Designing a minibinder for a TPM domain-containing protein

This site on a TPM domain-containing protein mixes greasy side chains with charges of both signs, many of them on loops. A binder has to cover the nonpolar patches while making up for the water it strips from the polar groups between them. Here a 63-residue minibinder is varied one mutation at a time, and each trial is compared with the baseline, the best design so far. All structures and binding outcomes are computed predictions, not measurements.

Target sequence: MAMQQSLSRTLRSLTSAPWQHRWLNDKAMHKLESVLAEAERGHSGEIRLLIERHLPLSVAWHQDVRTRAEDCFAHLRVWDTAARSGVLVYVNLAQRRLEIVADRGISAVVTQARWQALCDAALDVMRSGQYVRALSQLLENIGAEMRTHYGMPDDPHGNELPNRIETR

Starting binder sequence: SKEIIIAIILILIYALFLRFEEYEYYKKNNKKYYNKDDRDFYINDMKYLIKLIKKLIKKLKKQ

Structure prediction before any mutation:
Amino acid sequence: MAMQQSLSRTLRSLTSAPWQHRWLNDKAMHKLESVLAEAERGHSGEIRLLIERHLPLSVAWHQDVRTRAEDCFAHLRVWDTAARSGVLVYVNLAQRRLEIVADRGISAVVTQARWQALCDAALDVMRSGQYVRALSQLLENIGAEMRTHYGMPDDPHGNELPNRIETR
Amino acid sequence: SKEIIIAIILILIYALFLRFEEYEYYKKNNKKYYNKDDRDFYINDMKYLIKLIKKLIKKLKKQ
């Protein structure tokens, strides 16, 4: 089982092709930036989106997608917020995986099961080929969840984390 | 076997081609959002593939 998962991850990363990810263009990014900006309104939390087209080949054999998302959370310093309220939305296109990694402040009030339900709903939409719609709905739902627990008036000086959306 | 090693090398060369095409496509078509980390990601993958290919070619030559 572990060997088969490692092989599958590696093969998906090796065979990731540029035509499979062409939906991720400047128009898509502009839409996602707009949705993310709106998702960050009305609460004190910070949301980061990282879209990786595939796992780095150097790690694909040994690192499952959840662990990759957690490493990216640390590397992007999403934990570096005043209220410990950073959330990373990690997308791996070749692996067809969505992961939400939340800092301690958020994890205390939003369960992993809740995050998984949001991810599962988005994955259902992605299966129909509607990637931008799926991620937009996911970001909107995460924003709504954060407003429930971290609600506040909009902060015009807002975003504590650099590079709101990353792709690679 | 010699044939298996050659097959793996060809697969890795194809993967290297895919990475180069993705790098060029992304650089050309996502200019606004393209940055140094995106470039380094693809370059590091290509370097990793080149390293593996060289290692396998060296192994093949020992036969």

1. Binder tyrosine 26 to isoleucine alters a first-helix residue that rests against target Arg53 and Thr167 and hydrogen bonds to the latter. Bearing this mutation, the binder is predicted to bind more strongly. Ile26 touches only Arg53, and hydrogen bonds from binder Glu22 and Tyr42 also disappear. A compact nonpolar side chain may simply fit here better than a large ring. Ile26 joins the baseline.

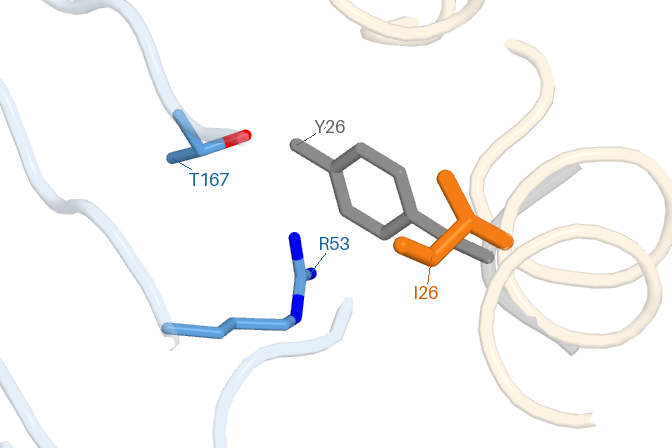
Binder tyrosine 26 (gray) to isoleucine (orange), with target Arg53 and Thr167 in blue. The close-ups each come from a single predicted structure, whose polar contacts are dashed; the text follows the consensus of the predictions, so the two can differ.

2. Binder tyrosine 14 to isoleucine replaces a first-helix ring that grazes target Trp19. For predicted binding, the mutation is neutral. Ile14 makes no lasting contact, which suggests that the ring contributes little. The baseline keeps Tyr14.

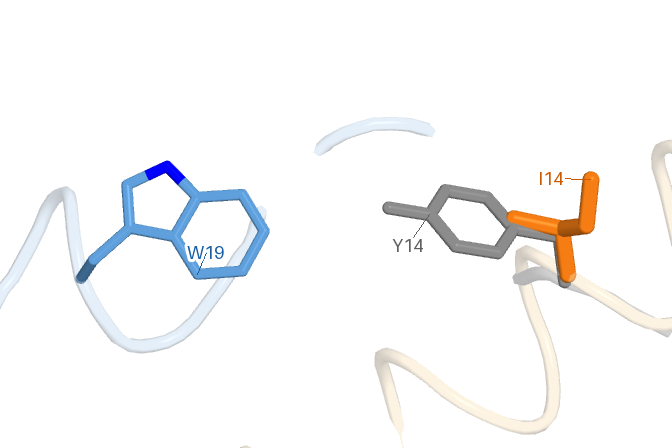
Binder tyrosine 14 to isoleucine, with target Trp19.

3. Binder arginine 19 to phenylalanine changes a first-helix residue that hydrogen bonds to the target's His54 and Ser13 backbone while leaning on His54 and Leu57. The mutation compromises modelled affinity. Phe19 preserves the packing but makes neither hydrogen bond, so those polar links probably matter. Arg19 stays.

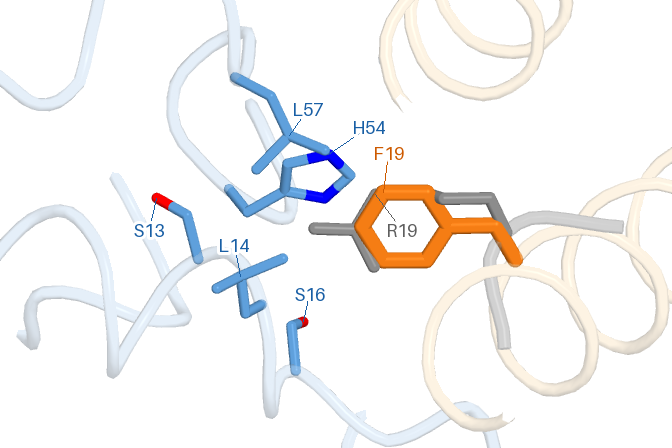
Binder arginine 19 to phenylalanine, with target Ser13, His54 and Leu57.

4. Binder lysine 31 to alanine shortens a residue in the loop between the helices that only brushes target Asp26. Introducing it leaves predicted affinity essentially unchanged. Ala31 brushes the same residue, so the long charged side chain appears dispensable. The baseline is unaltered.

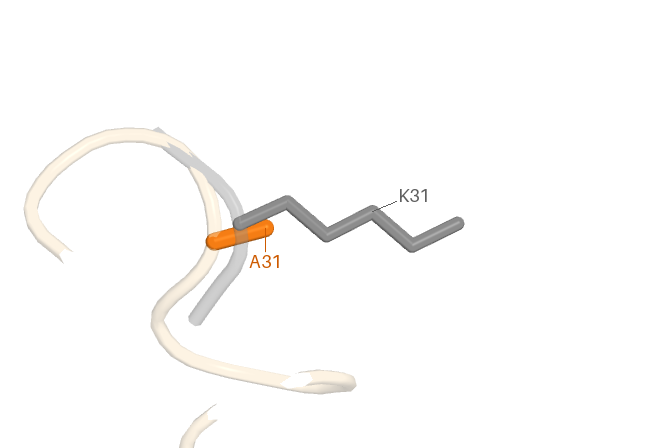
Binder lysine 31 to alanine, with no target residue near enough to draw.

5. Binder aspartate 38 to threonine affects a second-helix residue that lies against target Arg168. The computed effect on binding is favorable. Thr38 keeps that contact and hydrogen bonds to the target's Thr167 backbone, while binder Asn35 gains a bond to target Glu166. Removing a negative charge, which lies near Glu166 in the starting design, may also help. Thr38 is carried forward.

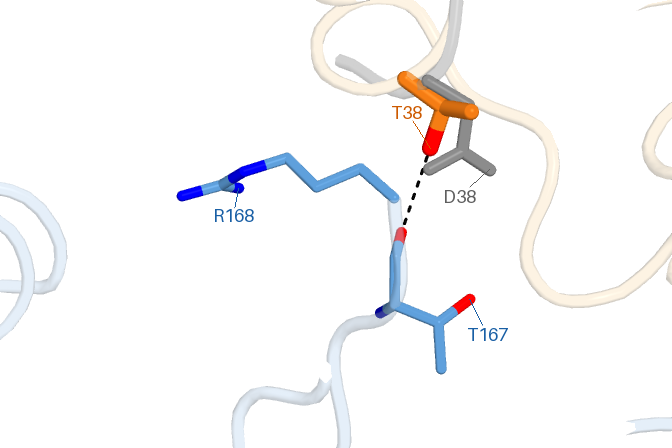
Binder aspartate 38 to threonine, with target Thr167 and Arg168.

6. Binder glutamate 22 to leucine replaces a first-helix acid that touches target Pro18 and forms a salt bridge with Arg53. Predicted binding holds. Leu22 settles against target Ser16, Ala17 and Pro18, and binder Asn30 picks up a hydrogen bond to Arg53. These gains plausibly offset the lost charge pair. The baseline retains Glu22.

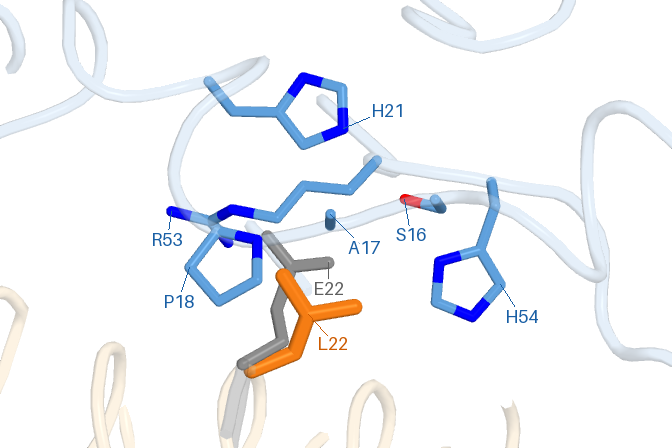
Binder glutamate 22 to leucine, with target Ser16, Ala17, Pro18 and Arg53.

7. Binder lysine 32 to leucine changes a loop residue in faint contact with target Glu33. With this mutation, the binder is expected to bind about as strongly. Leu32 meets target Asp26 and hydrogen bonds to it through its own backbone. Binder Asp37, however, now sits near target Glu166, and repulsion may cancel any gain. Lys32 remains.

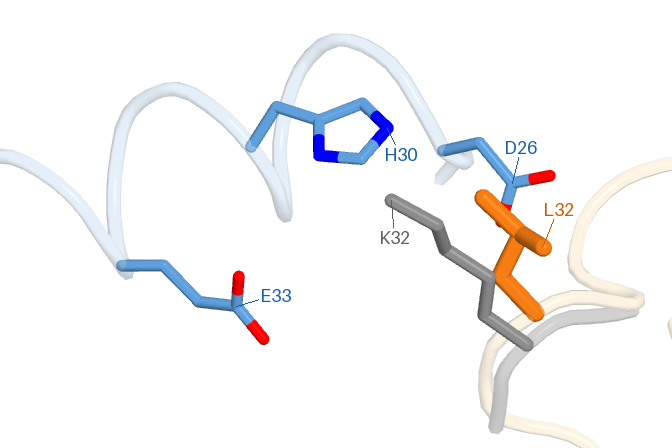
Binder lysine 32 to leucine, with target Asp26, His30 and Glu33.

8. Binder tyrosine 25 to phenylalanine removes the hydroxyl from a first-helix residue that has no stable target contact in the baseline. For modelled binding, the change is neutral. Phe25 reaches target Arg22 and the binder's loop gains contacts, but binder Asp45 loses its bond to target His54, perhaps an even trade. Tyr25 is kept.

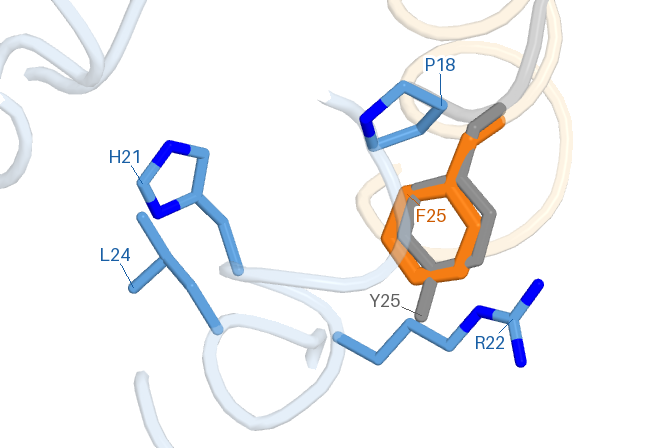
Binder tyrosine 25 to phenylalanine, with target Pro18, His21, Arg22 and Leu24.

9. Binder leucine 49 to lysine puts a charge where the second helix meets target Leu57. Predicted affinity is conserved. Lys49 still touches Leu57, probably because the hydrocarbon stem of lysine can stand in for leucine. The baseline keeps Leu49.

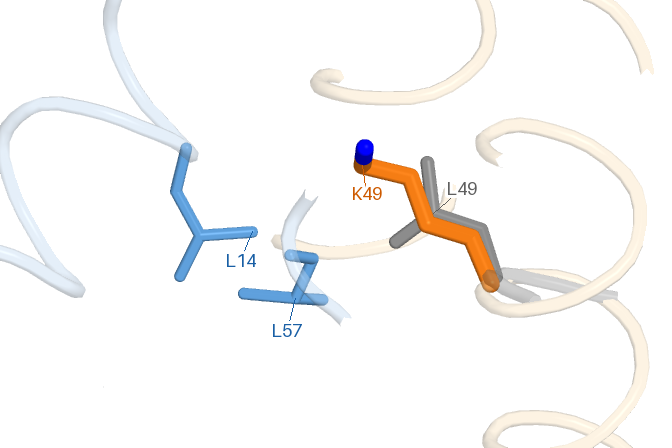
Binder leucine 49 to lysine, with target Leu14 and Leu57.

10. Binder isoleucine 26 to tyrosine restores the starting residue where isoleucine rests on target Arg53. Introducing it decreases computed affinity. Tyr26 contacts target Arg53, Thr167 and Arg168 and hydrogen bonds to the Thr167 backbone. The added contacts do not explain the loss, though it agrees with the first trial. Ile26 stays.

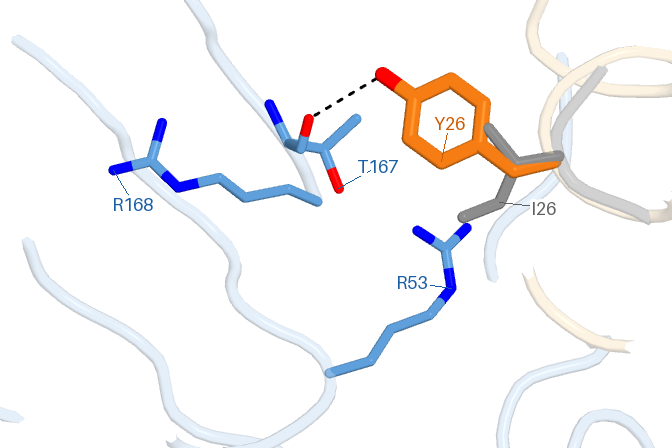
Binder isoleucine 26 to tyrosine, with target Arg53, Thr167 and Arg168.

11. Binder isoleucine 26 to aspartate swaps the same nonpolar neighbor of target Arg53 for an acid. The predicted effect on binding is unfavorable. The aspartate forms a salt bridge with Arg53, but the packing is gone, and binder Asn35 and Tyr42 lose contacts too. The charge pair may not repay the cost of shedding water. Ile26 is again retained.

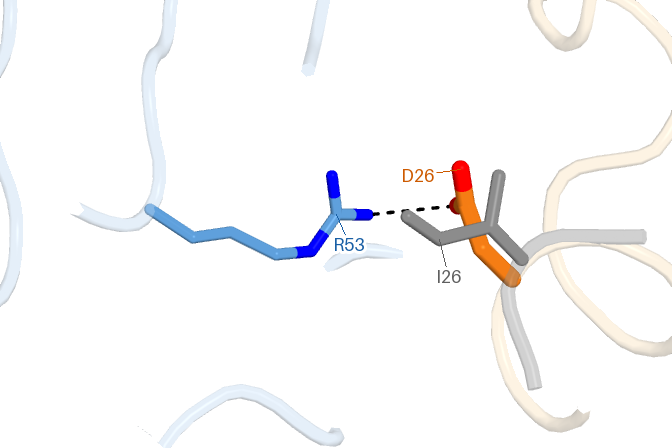
Binder isoleucine 26 to aspartate, with target Arg53.

12. Binder asparagine 30 to leucine changes a loop residue that skims target Leu24, Asn25, Asp26 and Arg53. Modelled binding improves. Leu30 sits against target Asn25 and Asp26, while binder Ile26, Tyr33 and Asp37 gain contacts with target Arg168, Thr167 and His75, respectively. Leucine may seat the loop and its surroundings more snugly. Leu30 enters the baseline.

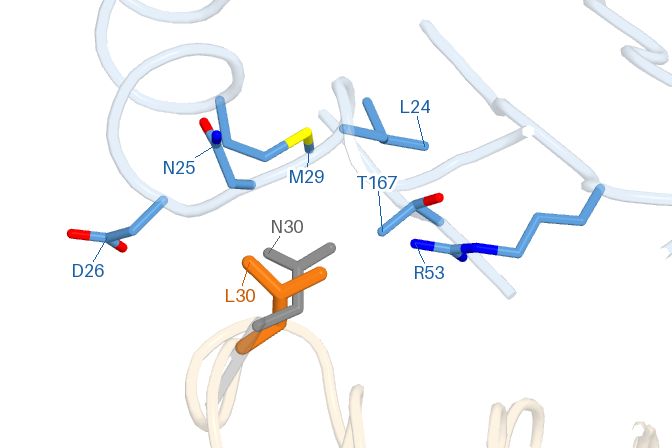
Binder asparagine 30 to leucine, with target Leu24, Asn25, Asp26 and Arg53.

13. Binder aspartate 45 to isoleucine replaces a second-helix residue that lies on target Pro56 and Leu57 and hydrogen bonds to His54 and the Leu57 backbone. Bearing this mutation, the binder is predicted to bind less strongly. Ile45 touches only Pro56. Its side chain cannot accept hydrogen bonds, likely leaving polar groups on this target loop unpaired. Asp45 remains.

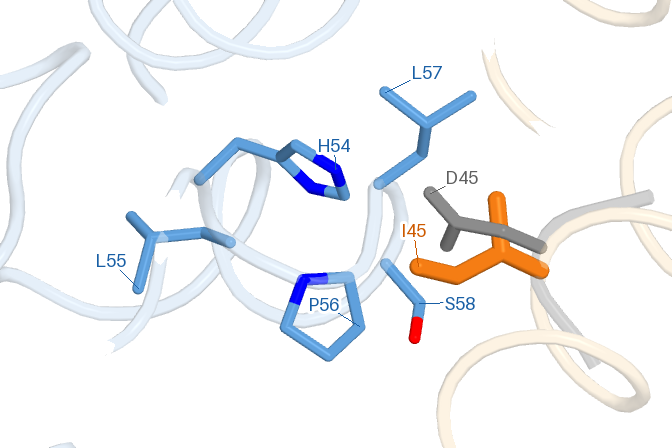
Binder aspartate 45 to isoleucine, with target His54, Pro56 and Leu57.

14. Binder leucine 18 to tyrosine enlarges a first-helix residue lying across target Ala17, Pro18 and Trp19. For computed binding, the mutation is neutral. Tyr18 touches the same residues, suggesting room for a ring but no reward for one. Leu18 is kept.

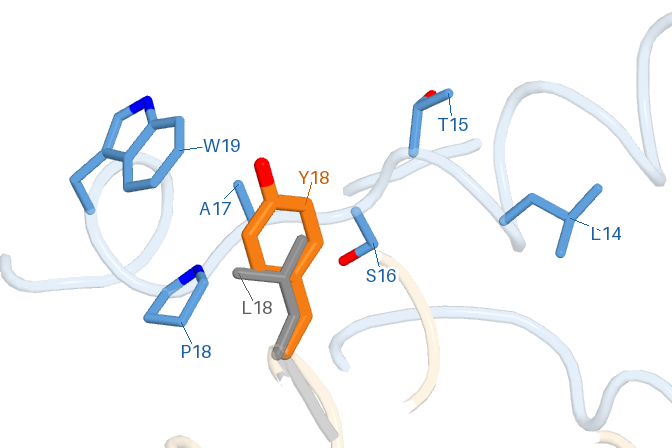
Binder leucine 18 to tyrosine, with target Ala17, Pro18 and Trp19.

15. Binder aspartate 37 to leucine removes a second-helix acid that hydrogen bonds to target His75. The resulting affinity is predicted to be conserved. Leu37 only grazes target His75, Glu166 and Arg168. The lost bond may be worth little, or may be offset by removing an acid near Glu166. The baseline keeps Asp37.

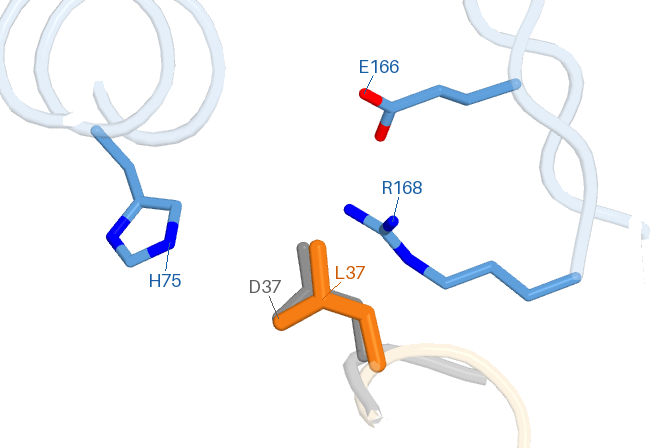
Binder aspartate 37 to leucine, with target His75, Glu166 and Arg168.

16. Binder tyrosine 25 to tryptophan expands a ring that now lightly touches target Arg22, Leu24 and Asn25. Introducing it leaves modelled affinity about the same. Trp25 rests on target Arg22 and Asn25, but binder Tyr33 loses its packing against target Ile165 and Thr167, possibly cancelling the benefit. Tyr25 stays.

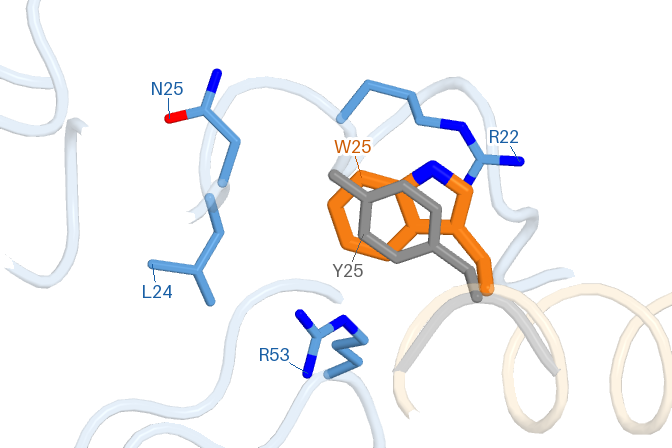
Binder tyrosine 25 to tryptophan, with target Arg22, Leu24 and Asn25.

17. Binder leucine 18 to alanine trims the side chain covering target Ala17, Pro18 and Trp19. The predicted effect on binding is negligible. Ala18 reaches only Pro18, so the broader coverage apparently adds little. The baseline retains Leu18.

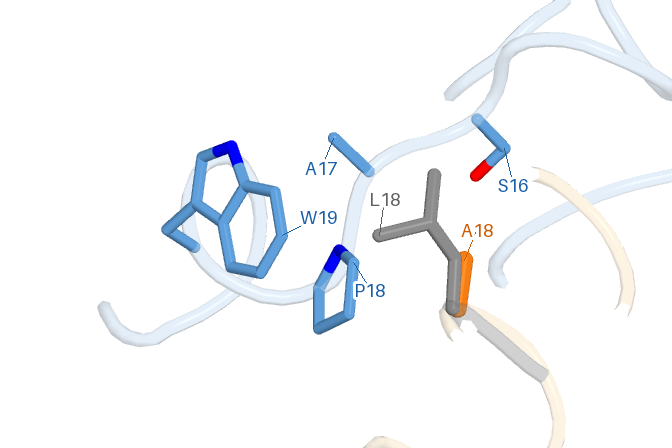
Binder leucine 18 to alanine, with target Ala17, Pro18 and Trp19.

18. Binder asparagine 35 to arginine lengthens a loop residue that hydrogen bonds to target Glu166. Computed binding holds. Arg35 forms a salt bridge with Glu166 and hydrogen bonds to the target's Asn163 and Ile165 backbone. Packing lost elsewhere, and the cost of pinning a flexible side chain, may absorb the gain. Asn35 remains.

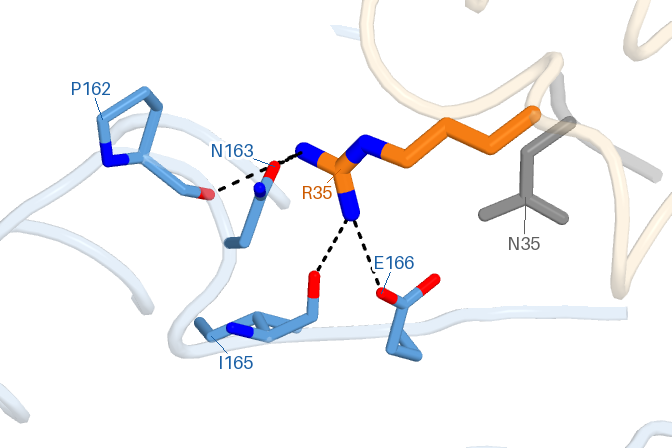
Binder asparagine 35 to arginine, with target Asn163, Ile165 and Glu166.

19. Binder tyrosine 25 to glutamate puts an acid in place of the ring that brushes target Arg22, Leu24 and Asn25. With this mutation, the binder is expected to bind with similar strength. Glu25 just reaches target Pro18 and Arg22 and forms no salt bridge, consistent with a permissive position at the rim. Tyr25 is kept.

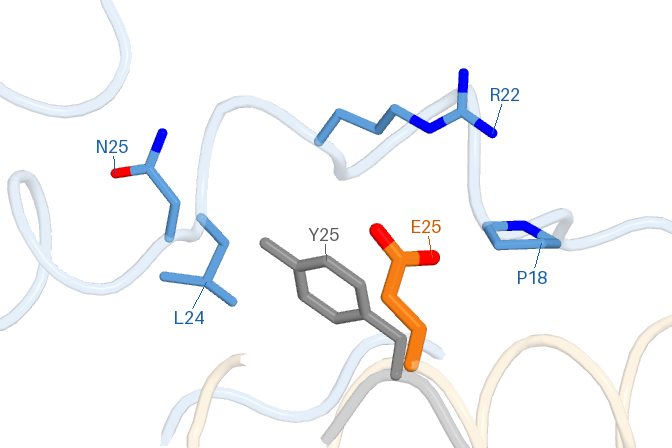
Binder tyrosine 25 to glutamate, with target Pro18, Arg22, Leu24 and Asn25.

The best design overall is the baseline set in trial 12, which combines tyrosine 26 to isoleucine, aspartate 38 to threonine and asparagine 30 to leucine. It ranks far above the start in predicted binding, and its interface is modelled with confidence.

Final binder sequence: SKEIIIAIILILIYALFLRFEEYEYIKKNLKKYYNKDTRDFYINDMKYLIKLIKKLIKKLKKQ

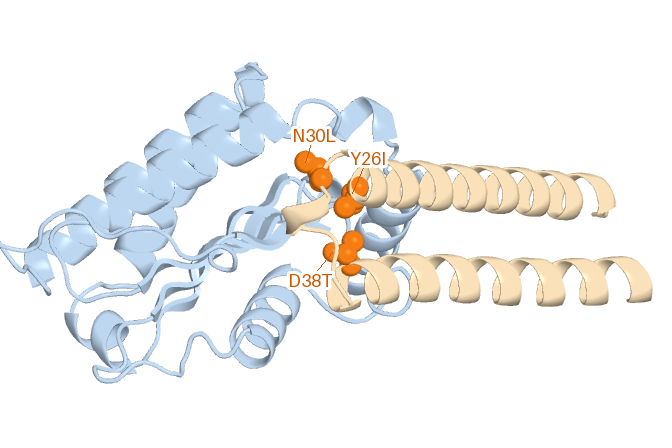
The final complex, with the target pale blue, the binder pale orange and side chains that differ from the start as orange spheres.

The predictions favor a binder that offers hydrogen bonds around the target's His54. Binder Arg19 and Asp45 each bond to that histidine and to the target backbone, and the nonpolar replacement tried at each weakens predicted binding. Elsewhere they favor modest, uncharged side chains: binder Ile26 against target Arg53, binder Leu30 against target Asn25 and Asp26, and binder Thr38 bonding to the target's Thr167 backbone. The binder's Tyr33, Phe41, Tyr42 and Tyr48 supply aromatic packing, although no trial tests them directly.

Binder positions 14, 18, 22, 25, 31, 32, 35, 37 and 49 tolerate the mutations tried, without a clear gain. The models argue against tyrosine or aspartate at binder position 26, aspartate at 38, and giving up the hydrogen bonds at 19 and 45. They also caution against judging a design by its salt bridges, since neither of those introduced at binder positions 26 and 35 comes with stronger predicted binding.